# Fitting a nanobody to an octopus lysozyme

This site on a lysozyme from the octopus family posed a problem of mixed chemistry. Its helices presented leucine and valine side chains, which favor burial away from water, among charged groups and loop backbone that need polar partners. A binder had to accommodate both kinds of surface at once.

The target sequence: MLKQLTVLAVLFITCLAAKRKFAGGPIPQDCLECMCQVESNCSVTLCKHGTGCGYFHLTFEEWIECGRLFGSWQKCANDLKCSSNCVQLYVVLYNYRCGVHTCEHFARTFNGGPENCQEDSTLPYWRKISKCLKYQ

The starting nanobody: QVQLVESGGGLVQAGGSLRLSCAASGFTSNRYVTAWYRQAPGKEREWVAAINPATGITKYADSVKGRFTISRDNAKNTVYLQMNSLKPEDTAVYYCYVVLGDEYWGQGTQVTVSA

Here is the predicted structure of the unmutated complex.
């Protein structure tokens, strides 16, 4: 009885891990889904110099800071796992200034950058994310 | 299996130094951001420093800036935290943290700074 429940619990946990759409990290999957939807309607895009690219509108500079994954900004930005890994790494590097580990603060850090994560200019972005979270 | 193992903690008098190590194994790449966090008794876990070995970027919490240095030995796949001019408020369990596809935590190493 107890051993059988333990085996089922282990199998359930491994099955859930295999279904992740985005890279793991401090940002929850539902938060990343809504960021993806708000940034790009969760779709690939053409990359243009001076703007963001792909699922999360990842800038060239953000891709460099993420470690130049895939050896190509365009390839990484247009890959769900690679681009979301860059978003996860960005908040690891920069969310410390806001000090709070919620979807709101993660999203506002990514939108406004390390110095502006509590600025009112990030609230319109957060309101879109918040609305998306409500209807998930 | 991915593993992060911290070492180098201990008891030290205020003004002293310690070097923490975070040895990583089981990762498919050595180009990943590593951060140090710490947790003092009764407090939330707090970010301390981070290094991106692919870019050389290092970042520090204001409370440790100028006293702590994060570095990496790529050949040993090991990140270090050199802690100088230690203060009693630096007393905490120090954790190594990596995000590469998923998040990974070390077991922690205790640092105790006596007055």
């Amino acid at each position: 009885m107890l051993k059988q429940l333990t085996v089922l619990a282990v199998l359930f946990i491994t099955c859930l891990a295999a279904k992740r759409k985005f890279a793991g990290g401090p940002i929850p999957q539902d938060c990343l889904e809504c960021m993806c939807q708000v940034e790009s309607n969760c779709s690939v895009t053409l990359c243009k110099h001076g703007t963001g690219c792909g699922y999360f509108h990842l800038t060239f500079e953000e891709w460099i800071e993420c470690g130049r994954l895939f050896g190509s900004w365009q390839k990484c930005a247009n890959d769900l796992k690679c681009s979301s890994n860059c978003v996860q790494l960005y908040v690891v590097l920069y969310n410390y200034r806001c000090g709070v580990h919620t979807c709101e603060h993660f999203a506002r850090t990514f939108n406004g950058g390390p110095e502006n994560c509590q600025e009112d200019s990030t609230l319109p972005y957060w309101r879109k994310i918040s609305k998306c979270l409500k209807y998930q | 299996q991915v593993q992060l193992v911290e070492s180098g903690g201990g008891l030290v008098q205020a003004g002293g130094s310690l070097r923490l190590s975070c040895a990583a194994s089981g990762f498919t790449s050595n180009r990943y951001v590593t951060a140090w966090y710490r947790q003092a008794p009764g407090k939330e876990r707090e970010w301390v420093a981070a290094i991106n070995p692919a870019t050389g970027i290092t970042k520090y919490a204001d409370s440790v800036k100028g006293r702590f240095t994060i570095s990496r030995d790529n050949a040993k796949n090991t990140v270090y935290l050199q802690m100088n001019s230690l203060k009693p408020e630096d007393t905490a369990v120090y954790y190594c943290y990596v995000v590469l596809g998923d998040e990974y935590w070390g077991q922690g190493t205790q640092v105790t700074v006596s007055a």

All structures and binding changes described here were computed, and none was checked by experiment. Residues were numbered sequentially along each chain, without an antibody numbering scheme. Each round tested one swap in the nanobody against the incumbent, the best design up to that point.

## Round 1: Leucine in place of Val33

With leucine in place of Val33 in CDR1, affinity for the target was predicted to decrease. Valine had rested against the target's Leu89, while leucine reached Val92 and Leu93 as well, and the binder's Asn52 and Ala54 gained contact with target Glu65. These added contacts did not explain the loss. The starting design remained the incumbent.

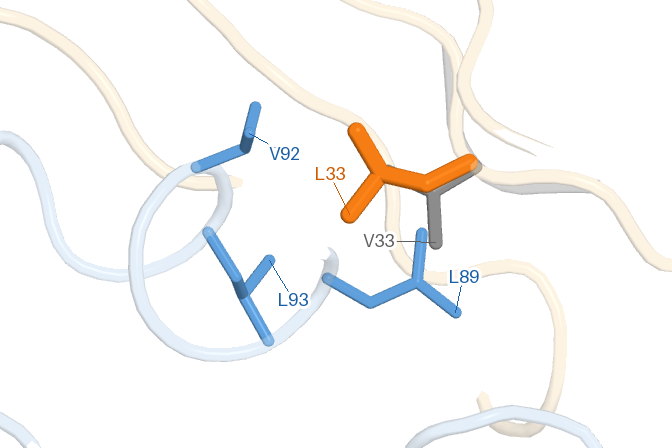
Leucine (orange) in place of Val33 (gray), with target Leu89, Val92 and Leu93 in blue. Dashes in these pictures mark polar contacts in a single prediction; the text follows the consensus of the predictions, so the two can differ.

## Round 2: Glutamate in place of Tyr97

When glutamate was introduced in place of Tyr97 in CDR3, the prediction was much looser binding. The tyrosine ring had lain against target Val92, but the variant could not be placed reliably on the target. A charge beside that nonpolar side chain was plausibly a poor substitute for a ring, and tyrosine stayed.

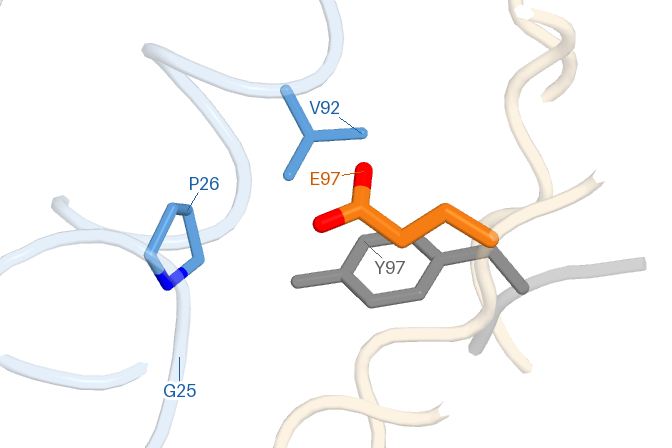
Glutamate in place of Tyr97, with target Gly25, Pro26 and Val92.

## Round 3: Tryptophan in place of Val33

After tryptophan went in place of Val33, the computed affinity was about the same. The indole kept valine's contact with target Leu89, reached Leu93 and Glu65, and hydrogen-bonded to the Glu65 backbone. The binder's Lys59 gained a salt bridge to target Glu65 and a hydrogen bond to Tyr94, but its Val99 lost touch with Leu89. Gains and costs may have cancelled, and the swap was not kept.

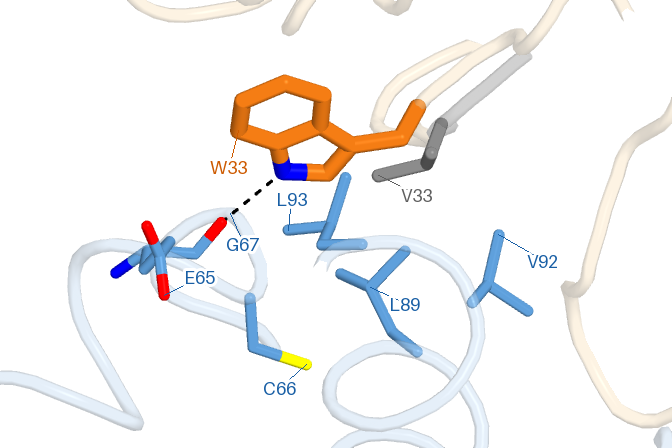
Tryptophan in place of Val33, with target residues including Glu65, Leu89 and Leu93.

## Round 4: Alanine in place of Leu100

With alanine in place of Leu100 in CDR3, affinity was expected to increase. Both residues only grazed target Asn85, while the binder's framework Tyr37 gained contact with target His101. Trimming a side chain that did little at the interface may have let the nanobody settle more comfortably. The Ala100 design became the incumbent.

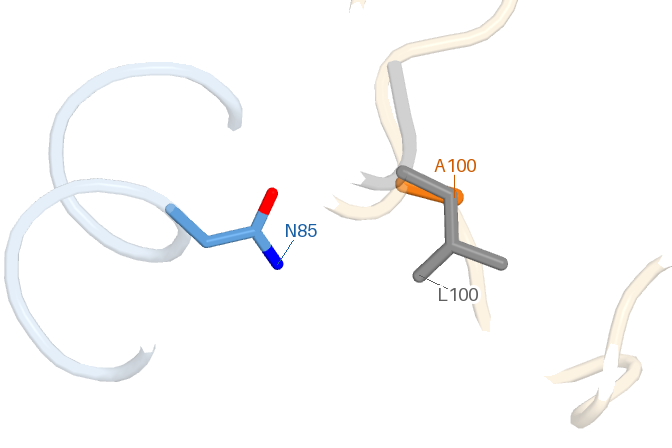
Alanine in place of Leu100, with target Asn85.

## Round 5: Phenylalanine in place of Val33

Introducing phenylalanine in place of Val33 gave far looser predicted binding. In the incumbent, valine touched target Leu89 and Val92, whereas the variant yielded no dependable model of the complex. Size alone was not a sufficient explanation, since the larger tryptophan had been tolerated in the starting design. Perhaps tryptophan had offset its bulk with a hydrogen bond that the leucine and phenylalanine side chains could not make. Valine stayed.

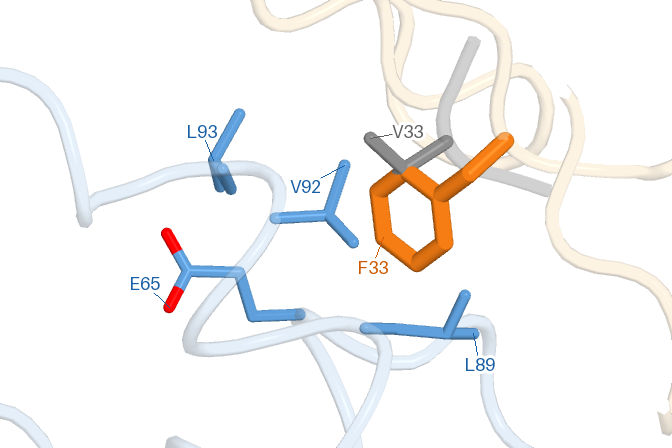
Phenylalanine in place of Val33, with target Glu65, Leu89, Val92 and Leu93.

## Round 6: Tyrosine in place of Gly101

After tyrosine went in place of Gly101 in CDR3, the modelled affinity was higher. Glycine had used its backbone to hydrogen-bond with target Asn85 and the backbone of Gly24. Tyrosine preserved those bonds and laid its side chain against target Lys81, Cys82 and Asn85, while the binder's Val99 picked up target Gly25. The ring probably helped by covering helical surface that glycine could not reach. Tyr101 joined Ala100 in the incumbent.

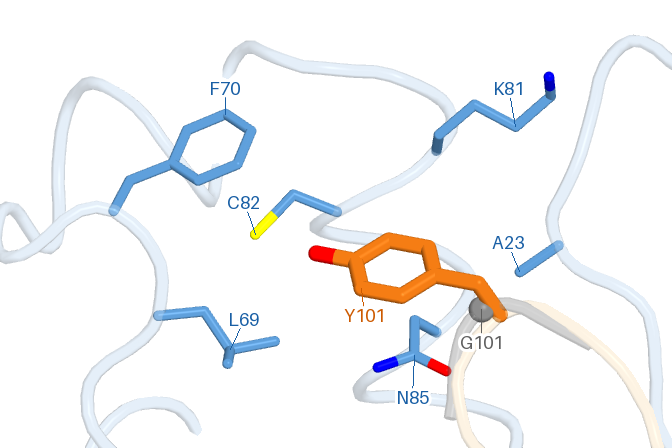
Tyrosine in place of Gly101, with target residues including Lys81, Cys82 and Asn85.

## Round 7: Lysine in place of Ala50

With lysine in place of Ala50 in CDR2, affinity was predicted to fall sharply. Lysine retained alanine's contact with target Leu93 and hydrogen-bonded to the backbone of Val92 and Leu93. However, the binder's Trp47 lost its own bond to the Val92 backbone and its contact with target Asn95. The binder's Val33 also parted from Val92, and its Arg31 approached the like charge of target Arg68. Lysine seemed to have displaced better interactions than it supplied, and it was dropped.

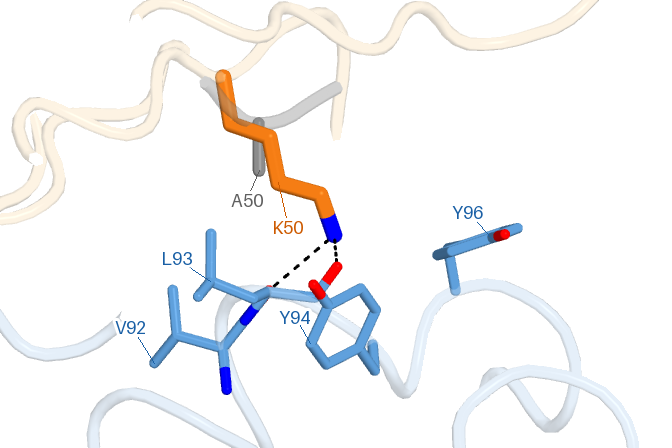
Lysine in place of Ala50, with target Val92, Leu93, Tyr94 and Tyr96.

## Round 8: Threonine in place of Pro53

When threonine was introduced in place of Pro53 in CDR2, the prediction was tighter binding. Neither residue made lasting contact with the target, but the neighboring Asn52 gained a hydrogen bond to the backbone of target Cys66. The binder's Tyr37 gained one to target His101, and its Arg31 shifted its packing from target Gly67 to Leu69. Contacts from Asn52 to target Leu93 and from Val99 to target Gly25 disappeared.

Proline restricts the backbone, so removing it may have let the loop present its polar groups better. The incumbent now carried Thr53, Ala100 and Tyr101.

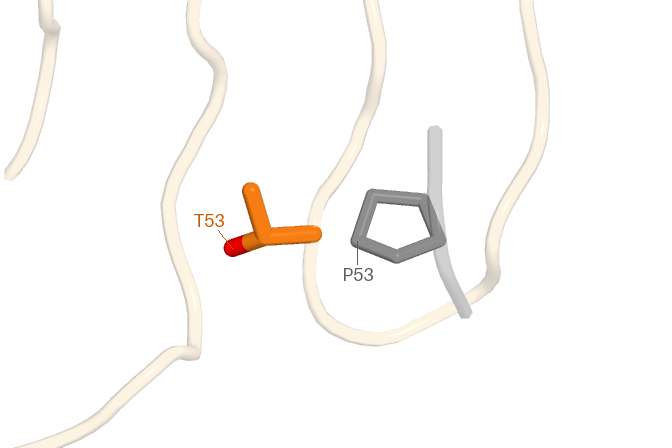
Threonine in place of Pro53, with no target residue near enough to be drawn.

## Round 9: Alanine in place of Ile57

After alanine went in place of Ile57 in CDR2, the predicted affinity was essentially unchanged. Isoleucine had leaned on target Leu93, which alanine scarcely reached, and the binder's Tyr37 gained a hydrogen bond to target Asn95. The lost packing was apparently either minor or compensated. The incumbent kept isoleucine.

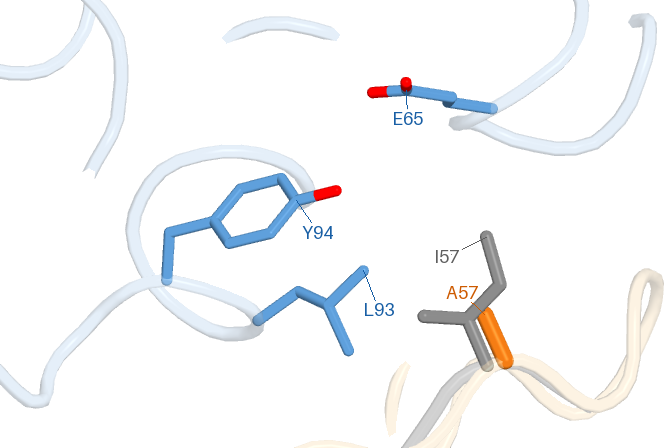
Alanine in place of Ile57, with target Glu65, Leu93 and Tyr94.

## Round 10: Lysine in place of Ile57

With lysine in place of Ile57, affinity was expected to stay roughly level. Lysine maintained the contact with target Leu93, formed a salt bridge to Glu65, and both touched and hydrogen-bonded to Tyr94. The binder's Tyr37 again bonded to target Asn95. Polar groups must give up water to pair with each other, which may be why these additions brought no net benefit. The incumbent stood.

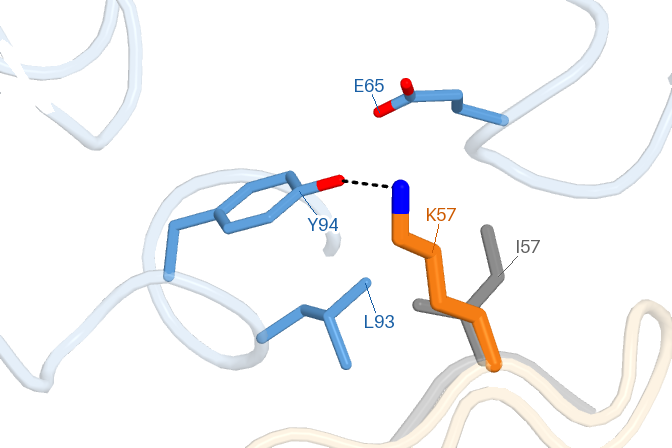
Lysine in place of Ile57, with target Glu65, Leu93 and Tyr94.

## Round 11: Lysine in place of Ala50, alongside Thr53

Introducing lysine in place of Ala50, now with Thr53 present, again gave much looser computed binding. Like alanine, lysine touched target Leu93, and once more it bonded to the Val92 backbone while the binder's Trp47 lost that bond. The binder's Tyr37 also lost both its packing and its hydrogen bond with target His101. The repeat suggested that a long, charged side chain competed with Trp47 here, and alanine stayed.

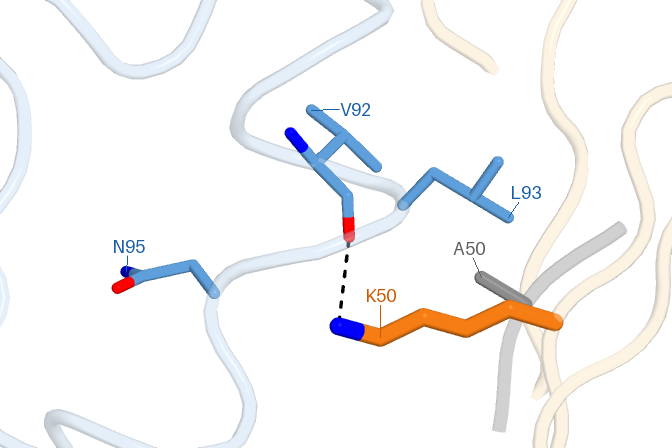
Lysine in place of Ala50, with target Val92, Leu93 and Asn95.

## Round 12: Lysine in place of Tyr97

After lysine went in place of Tyr97, the modelled affinity was far lower. Tyrosine's contact with target Val92 vanished, and lysine found no consistent partner. The hydrogen bonds from the binder's Tyr37 to target His101 and from its Asn52 to target Cys66 were also lost. With either charge now disfavored, the ring's fit looked important, and tyrosine was retained.

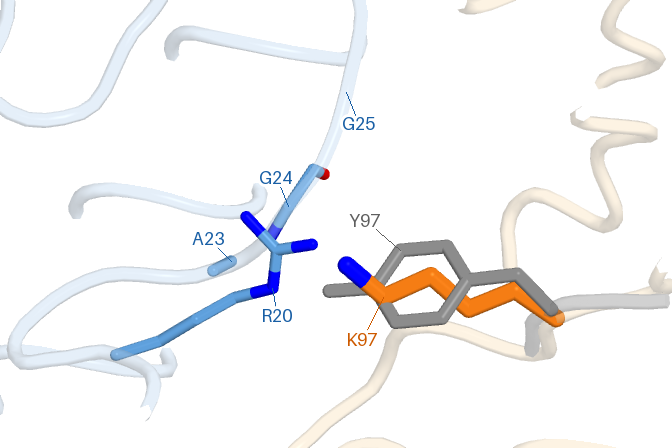
Lysine in place of Tyr97, with the old binder overlaid on the new pose and target Arg20, Ala23, Gly24 and Gly25 drawn.

## Round 13: Arginine in place of Asn52

With arginine in place of Asn52 in CDR2, affinity was predicted to drop steeply. Asparagine had hydrogen-bonded to the backbone of target Glu65 and Cys66. Arginine gave up the Cys66 bond, kept the other, and lay against target Glu65 and Leu93. Elsewhere, the binder's Asp62 gained a salt bridge to target Arg97, and its Val99 reached target Val92. The compact amide probably matched this stretch of backbone better than a long cation could. The swap was discarded.

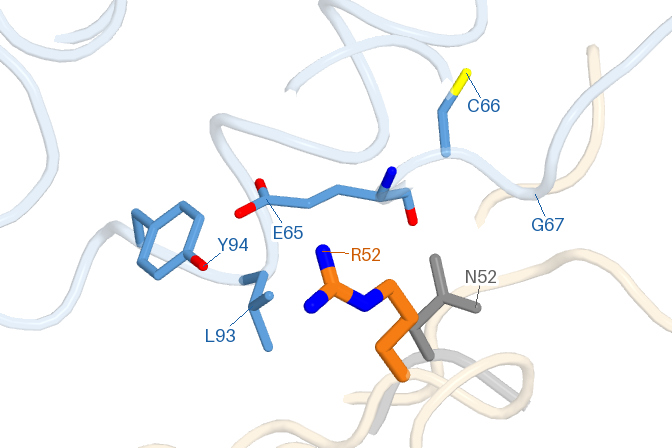
Arginine in place of Asn52, with target residues including Glu65, Cys66 and Leu93.

## Round 14: Alanine in place of Asp102

When alanine was introduced in place of Asp102 in CDR3, predicted binding held about steady. Aspartate had formed a salt bridge with target Arg20, whereas alanine merely brushed Arg20 and Gly24. The bridge apparently contributed little, as is common when water competes for both charges. The incumbent was unchanged.

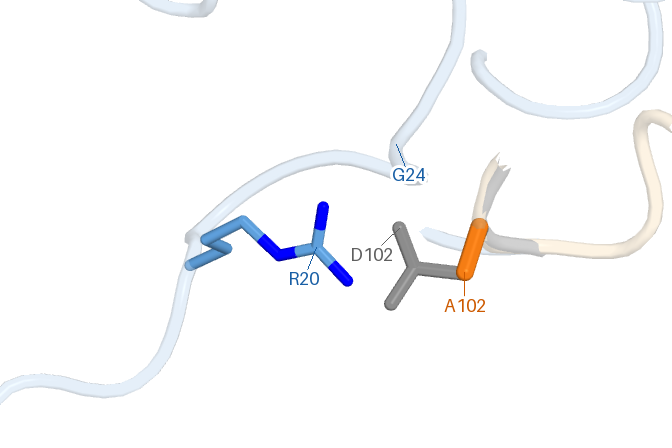
Alanine in place of Asp102, with target Arg20 and Gly24.

## Round 15: Asparagine in place of Asp102

After asparagine went in place of Asp102, the computed affinity was much the same. The neutral amide replaced the salt bridge to target Arg20 with a hydrogen bond, supporting the inference that the charge was dispensable. With nothing gained, aspartate remained.

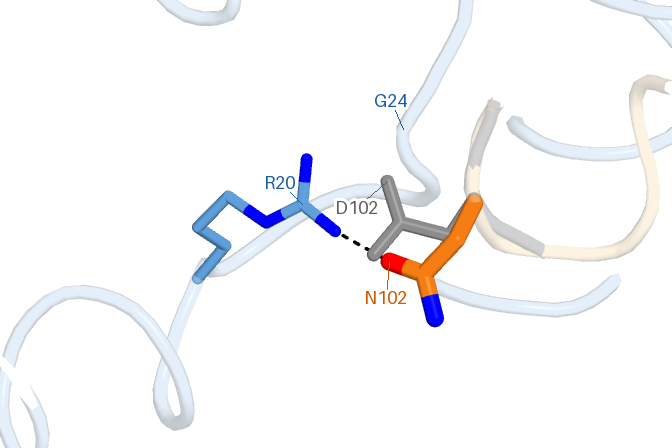
Asparagine in place of Asp102, with target Arg20 and Gly24.

## Round 16: Tryptophan in place of Tyr97

With tryptophan in place of Tyr97, affinity was expected to decrease greatly. The indole kept tyrosine's contact with target Val92 and added Pro26, and the binder's Val99 also reached Val92. Its Asn52, however, lost the bond to the backbone of target Cys66. Aromatic character alone seemed insufficient, perhaps because the larger ring shifted how the nanobody sat. Tyrosine stayed.

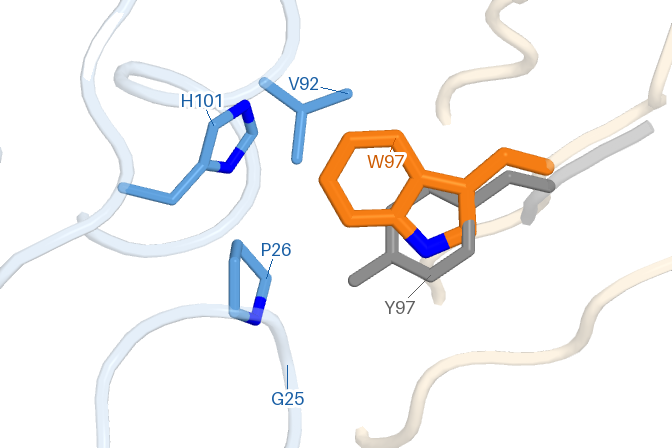
Tryptophan in place of Tyr97, with target Gly25, Pro26, Val92 and His101.

## The final design

The best design carried threonine in place of Pro53, alanine in place of Leu100 and tyrosine in place of Gly101. It was predicted to bind far better than the starting nanobody, and its interface was modelled with confidence.

Its sequence: QVQLVESGGGLVQAGGSLRLSCAASGFTSNRYVTAWYRQAPGKEREWVAAINTATGITKYADSVKGRFTISRDNAKNTVYLQMNSLKPEDTAVYYCYVVAYDEYWGQGTQVTVSA

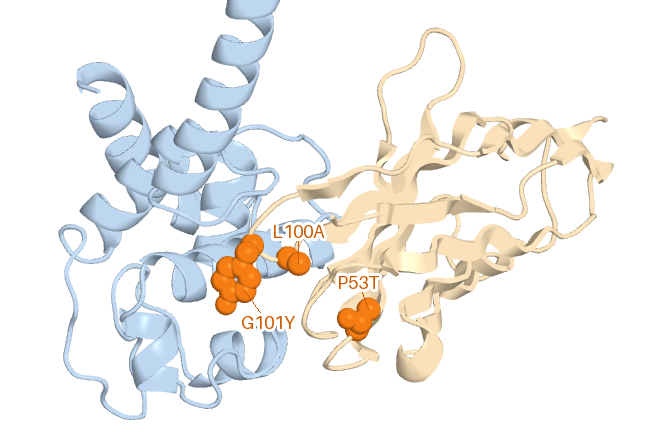
The final complex, with the target in pale blue, the binder in pale orange and the changed side chains as orange spheres.

## What this target wanted from a binder

The predictions favored closely fitted cover for the target's nonpolar Leu89, Val92 and Leu93. On the binder, that meant a compact valine at 33, a small alanine at 50 and tyrosine at 97, supported by Val99. Around this patch, they favored hydrogen bonds to the target's backbone from Trp47, the short amide of Asn52 and the main chain at 101, along with Tyr37 pairing with target His101. The predicted gains came from a tyrosine ring at 101, a small side chain at 100 and threonine at 53, the last two probably acting indirectly.

Binder positions 57 and 102 were tolerant, and salt bridges there brought no clear predicted advantage. The swaps to avoid were leucine or phenylalanine at 33, lysine at 50, arginine at 52, and either a charge or a larger ring at 97. Several of these added contacts and still fared worse, so the predictions favored new contacts that left the existing backbone hydrogen bonds and close packing intact.